The target is Parkinson disease protein 7 homolog, an animal protein better known as DJ-1. The binder, a nanobody, is modelled against a patch of helices, loops and a little strand that is rich in charged and polar side chains. All structures and binding effects described here are predicted by computation, and none is measured in a laboratory.

Target sequence: MASKRALVILAKGAEEMETVIPVDIMRRAGIKVTVAGLAGKDPVQCSRDVMICPDTSLEDAKKQGPYDVVVLPGGNLGAQNLSESPVVKEILKEQESRKGLIAAICAGPTALLAHEIGFGSKVTTHPGAKDKMMNGSHYSYSESRVEKDGLILTSRGPGTSFEFALAIVEALSGKEAADQVKAPLVLKD

Starting nanobody: EVQLVESGGGLVQPGRSLTLSCAASGFKFSDYIMGWYRQAPGKQRELVAAIEFEYTKYADSVKGRFTISRDNAKNSIYLQMNSLRPEDTALYYCAAARDFGDHLYWGQGTQVTVSS

Predicted complex (target, then binder):
């Protein structure tokens, strides 16, 4: 059975919880997760100064595509760096054209706006990113903690990172797999 | 050490204009969210305008009258205040934050008084 494959794009200023929690949870589910550094292979300074070592550069990770999901962490600076990257645009456009899953959390969905991805979709964001995301009225806005509209999966912030990650696992590997991963996490409620 | 120094406050007549400046140091200016807050006597401090890279946002009460701008080369933000009203009278603070929900660094404020 071929394992599902995930690309997590890690940019300077990424939110640490929104990066690490999806990586951890997806790996628990048997998903082959590549953490790709937007600016190369060097350790990445995240939004609260945790240094995260990517598995590889984004340039090299792109050559190893396609992926079953492309994951965009938040962080205000992180999302801005994702939004300014032509390589991120290429990856997202290719993922959209092949009808692959795109998952973004917190400020991360604003990179979808910047790269004109998934227009018409129902999305959520961090409340602080709502006005930016809704600029030009290209999306429908939701206040759900996790929102999935077709191939676009979004969530709100660090506090929804577990729900976001489990929704990715469900979308790729089914409800039973997500429930099996969820049980040992000892989540509240 | 993070430092934010406001200037440009003063007494002005209603309908006139004033420009506030804030010079920043002690952090990588281009990476930070910057903004202006104000506090009128007996009221809570409120956001007036913010600038997140190139994205700007404004309180409803100042839209169309106030403009925030940023000069990364001078490590400064500005607040252009046009069509001033007595209700704009307040102590105006420059503020900086690294990201959503982070500690806000504050300047000491500059007084704006709009009175005939």

Residues are numbered sequentially along each chain, not by an antibody scheme. The site on the target includes Lys12, Ser47 to Asp49, Gly75 to Leu77, Gln80, and several residues between His126 and Asn135. Each trial alters the reference, meaning the best design so far, and is compared with it.

## Trial 1: Position 52

The binder with glutamate 52 changed to aspartate, in CDR2, is predicted to bind more avidly than the starting design. Glu52 hardly reaches the target's Asn76, whereas Asp52 hydrogen-bonds to it. The charge is the same, so the shorter side chain probably places its carboxylate better. Elsewhere, binder Lys57 gains a salt bridge with target Asp131, while binder Ile33 and Phe53 lose their packing against Asn76. This variant becomes the reference.

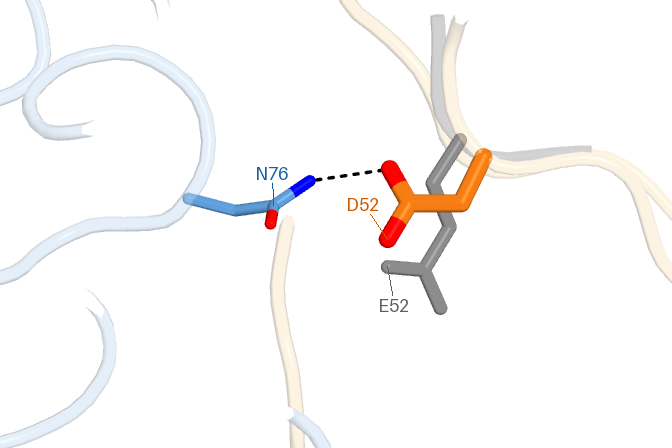
Glutamate 52 to aspartate beside target Asn76, with the old side chain gray, the new one orange and the target blue. Here and below, any dashes link polar atoms that lie close in one sampled model; the description keeps to bonds found in a majority of the models.

## Trial 2: Position 99

With aspartate 99 changed to glycine, in CDR3, the nanobody is expected to bind far worse than the reference. Asp99 rests against target Gly75 and Asn76 and hydrogen-bonds to the backbone of Asn76. The variant cannot be placed reliably on the target, plausibly because glycine removes this anchor and loosens the loop.

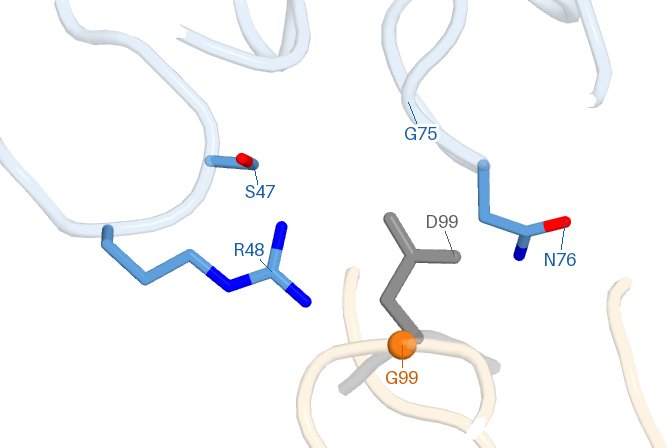
Aspartate 99 to glycine, with target Ser47, Arg48, Gly75 and Asn76.

## Trial 3: Position 31

For aspartate 31 to tyrosine, in CDR1, the computed strength of binding shrinks sharply. In the reference, Asp31 lies against target Leu77. An aromatic ring might seem a good partner for leucine, but no convincing binding arrangement emerges. The ring may be too large for the space.

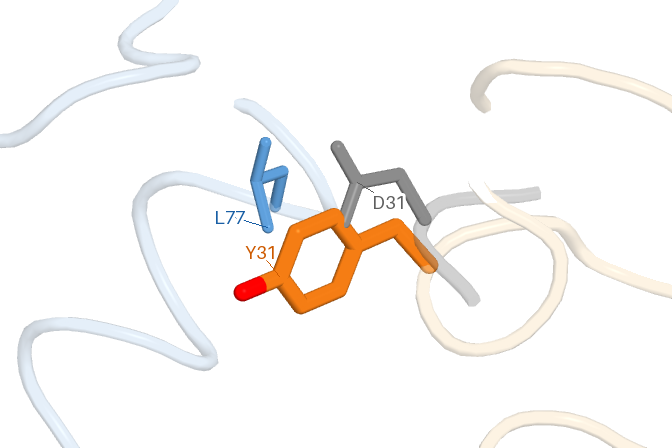
Aspartate 31 to tyrosine, with target Leu77.

## Trial 4: Positions 31 and 55

Aspartate 31 to isoleucine, together with tyrosine 55 to tryptophan in CDR2, is a predicted regression from the reference. Ile31 keeps the contact with target Leu77. Tyr55 leans on target Lys132, and Trp55 extends that contact to Asp131 and Asn135. Broader contact thus need not mean a better design. The contacts do not explain the loss, and neither substitution can be blamed alone.

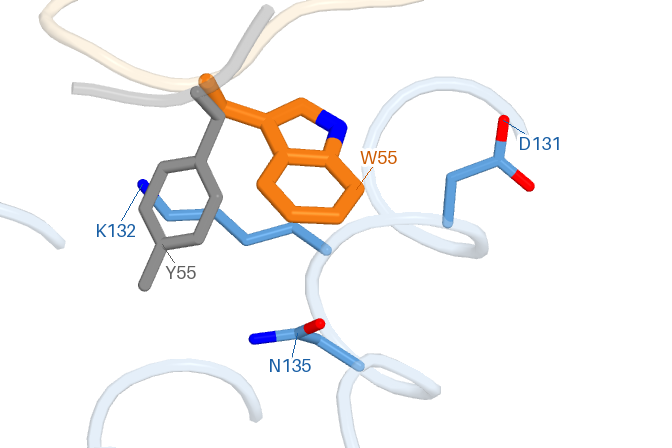
Tyrosine 55 to tryptophan, with target Asp131, Lys132 and Asn135.

## Trial 5: Position 99

By the model's reckoning, aspartate 99 to tyrosine gives a much weaker binder than the reference. As with glycine, no dependable complex is found. Since both removing and enlarging the side chain fare badly, the spot beside target Gly75 and Asn76 seems to need a compact group that can hydrogen-bond to the backbone.

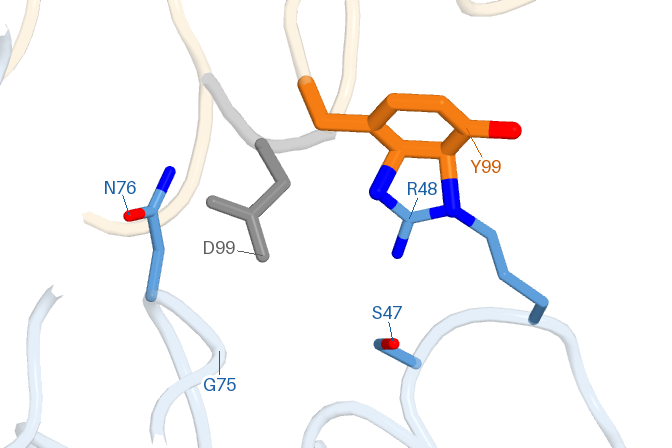
Aspartate 99 to tyrosine, with target Ser47, Arg48, Gly75 and Asn76.

## Trial 6: Positions 31 and 53

On this prediction, aspartate 31 to glycine plus phenylalanine 53 to leucine would make binding far weaker. Both original residues touch target Leu77, and Phe53, in CDR2, also meets Gln80. The variant's position on the target is uncertain. Trimming both side chains may leave this helical patch poorly covered, though their separate effects are unknown.

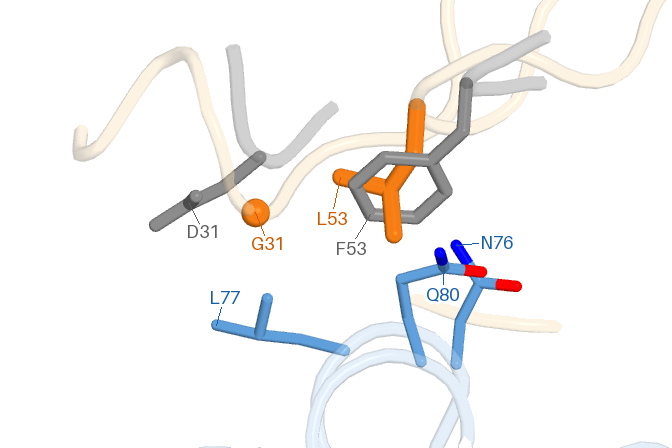
Phenylalanine 53 to leucine and aspartate 31 to glycine, with target Asn76, Leu77 and Gln80.

## Trial 7: Position 100

The binder with phenylalanine 100 changed to glutamate, in CDR3, is expected to bind far less avidly than the reference. Phe100 nestles against target Asn76, His126, Gly128 and Ala129, while the variant has no trustworthy placement. Glutamate lacks the ring's broad surface, and taking its charge out of water here is probably costly.

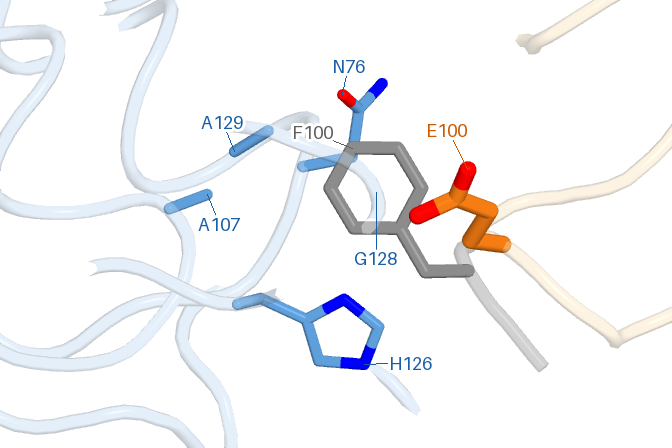
Phenylalanine 100 to glutamate, with target Asn76, Ala107, His126, Gly128 and Ala129.

## Trial 8: Position 55

Carrying tyrosine 55 to proline, the nanobody is modelled to bind much worse than the reference. No clear binding mode is found. Proline removes the ring that lies against target Lys132 and also restricts the backbone, so lost packing, a distorted CDR2 or both could be responsible.

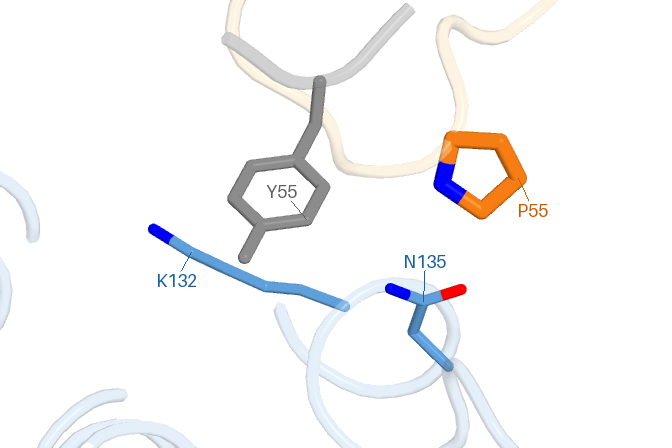
Tyrosine 55 to proline, laid onto the reference's pose, with target Lys132 and Asn135.

## Trial 9: Position 102

For aspartate 102 to arginine, in CDR3, predicted binding strength falls steeply. Asp102 forms a salt bridge with target Arg48. The variant cannot be positioned with confidence, but the likely cause is simple: reversing the charge turns attraction into repulsion.

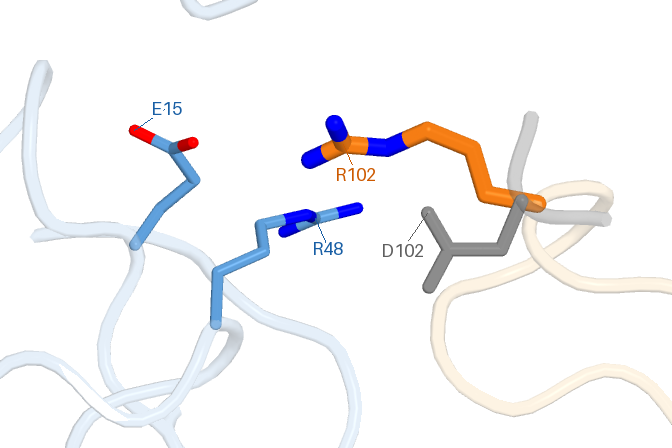
Aspartate 102 to arginine, laid onto the reference's pose, with target Glu15 and Arg48.

## Trial 10: Position 55

Tyrosine 55 to histidine brings essentially no predicted change from the reference. His55 keeps the contact with target Lys132 and adds Asp131. Binder Asp52 trades its hydrogen bond to target Asn76 for a salt bridge with Lys132, and binder Ile33 and Phe53 settle back against Asn76. These shifts appear to balance, and a smaller ring seems adequate. The reference keeps Tyr55 and still differs from the start only by Asp52.

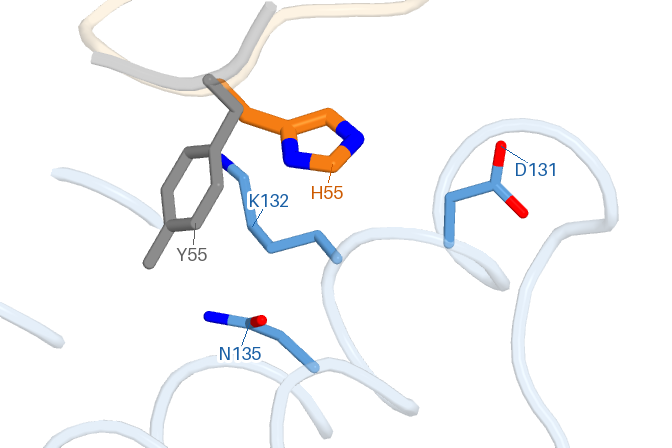
Tyrosine 55 to histidine, with target Asp131, Lys132 and Asn135.

## Trial 11: Position 33

By the model's reckoning, isoleucine 33 to serine, in CDR1, gives a stronger binder than the reference. Ile33 only grazes target Asn76, whereas Ser33 hydrogen-bonds to it. A small hydroxyl likely suits this amide better than a branched hydrocarbon does.

Other binder residues gain too. Asp31 forms a salt bridge with target Lys12, Phe53 meets Asn76, and the backbone of Phe100 hydrogen-bonds to target Arg48. Ser33 joins Asp52 in the reference.

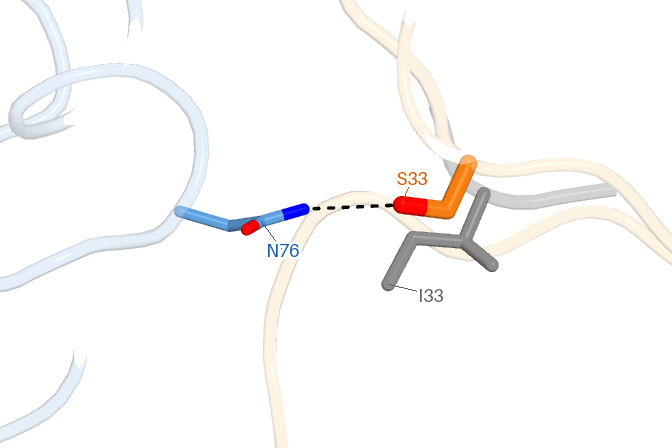
Isoleucine 33 to serine, with target Asn76.

## Trial 12: Position 98

On this prediction, arginine 98 to leucine, in CDR3, would make binding weaker. Arg98 hydrogen-bonds to the backbone of target Ser47 and forms a salt bridge with Asp49. Leucine can do neither, and merely brushes target Ser47, Asn76 and Leu77. A new salt bridge between binder Asp99 and target Arg48 apparently does not make up the difference, and Arg98 stays.

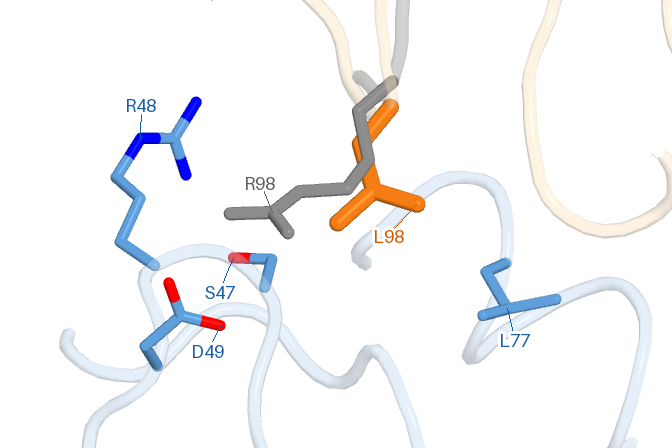
Arginine 98 to leucine, with target Ser47, Arg48, Asp49 and Leu77.

## Trial 13: Position 53

The binder with phenylalanine 53 changed to valine is predicted to bind far less avidly than the reference. Phe53 spans target Asn76, Leu77 and Gln80, but valine reaches only Gln80. Binder Glu54 also ends up near target Glu84, another negative charge. Lost packing and added repulsion may both contribute, and the need for a large side chain would also fit trial 6.

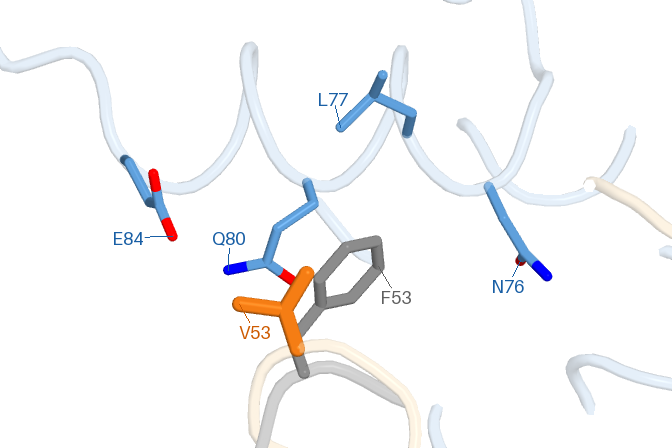
Phenylalanine 53 to valine, with target Asn76, Leu77, Gln80 and Glu84.

## Trial 14: Positions 97 and 103

Carrying alanine 97 to leucine and histidine 103 to arginine, the nanobody is computed to bind better than the reference. Neither CDR3 position makes lasting contact with the target, before or after. Binder Asp52 gains a salt bridge with target Lys132, while binder Arg98 comes close to the similarly charged target Arg48. An indirect effect on loop shape is possible, but the contacts do not settle the cause or which substitution matters. Both are carried forward.

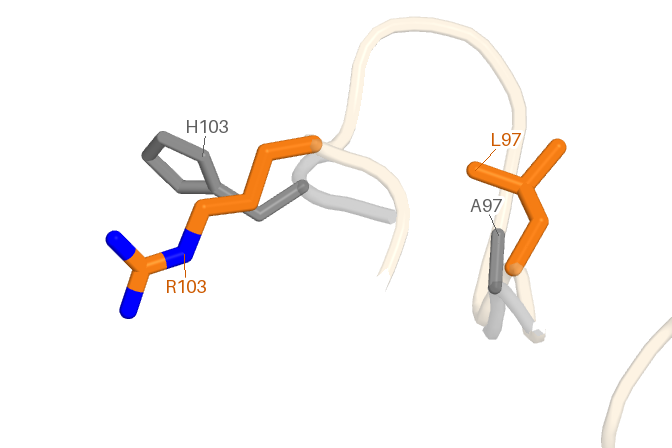
Alanine 97 to leucine and histidine 103 to arginine, with no target residue close enough to draw.

## Trial 15: Positions 33 and 98

For serine 33 to aspartate combined with arginine 98 to leucine, modelled binding strength shrinks greatly. Asp33 preserves the hydrogen bond to target Asn76. Leu98 still touches target Arg48 and removes the pairing of like charges, but gives up the bonds to Ser47 and Asp49.

Farther away, binder Tyr55 loses its hydrogen bond to the backbone of target Asp131 and its contact with Asn135, and binder Lys57 loses its salt bridge with Asp131. Leu98 is unfavorable alone in trial 12, so it probably contributes, while the share of Asp33 is unknown. Neither is kept.

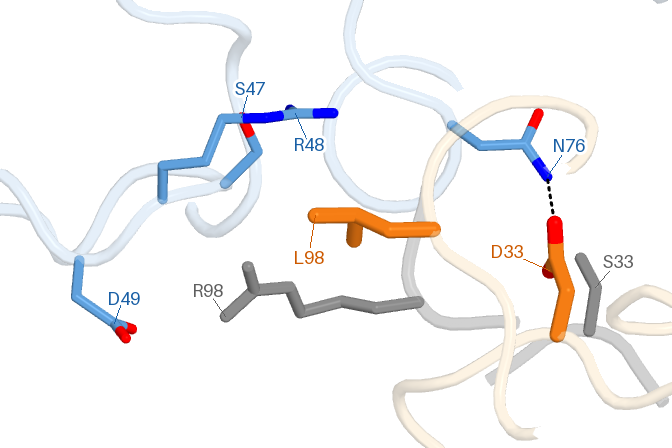
Arginine 98 to leucine and serine 33 to aspartate, with target Ser47, Arg48, Asp49 and Asn76.

## The final design

The best design of the series is that of trial 14, which carries Ser33, Asp52, Leu97 and Arg103. It is predicted to bind far better than the start, although confidence in its modelled interface is only moderate.

Final nanobody: EVQLVESGGGLVQPGRSLTLSCAASGFKFSDYSMGWYRQAPGKQRELVAAIDFEYTKYADSVKGRFTISRDNAKNSIYLQMNSLRPEDTALYYCAALRDFGDRLYWGQGTQVTVSS

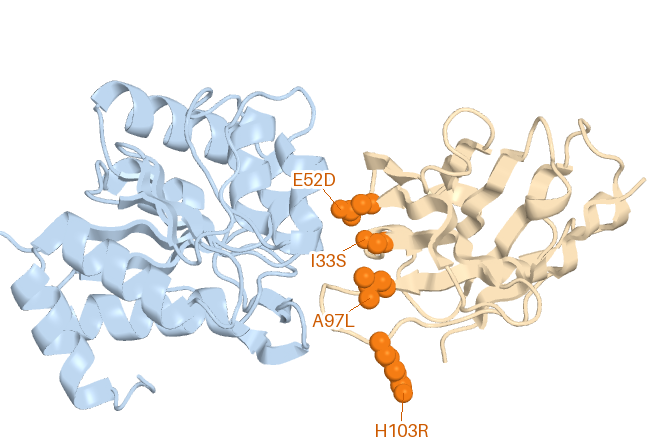
The whole final complex, with the target pale blue, the binder pale orange and the side chains that differ from the start as orange spheres.

## What this target wants

The predictions favor short polar side chains around the target's Asn76. Binder Ser33 and Asp52 hydrogen-bond to this residue, and Asp99 holds its backbone. They also favor aromatic rings alongside: Phe53 over target Leu77 and Gln80, and Phe100 against target Cys106, His126, Gly128 and Ala129. Binder position 55, beside target Asp131 and Lys132, accepts tyrosine or histidine.

Matching charges complete the modelled interface. Binder Asp31, Asp52 and Asp102 pair with target Lys12, Lys132 and Arg48 respectively, while binder Lys57 and Arg98 pair with target Asp131 and Asp49. Leu97 and Arg103 are favored together despite lacking steady contacts.

The predictions argue against glycine or tyrosine at binder position 99, tyrosine at 31, valine at 53, proline at 55, leucine at 98, glutamate at 100 and a reversed charge at 102. Overall, they favor keeping the rings and salt bridges while fitting small hydrogen-bonding groups around Asn76.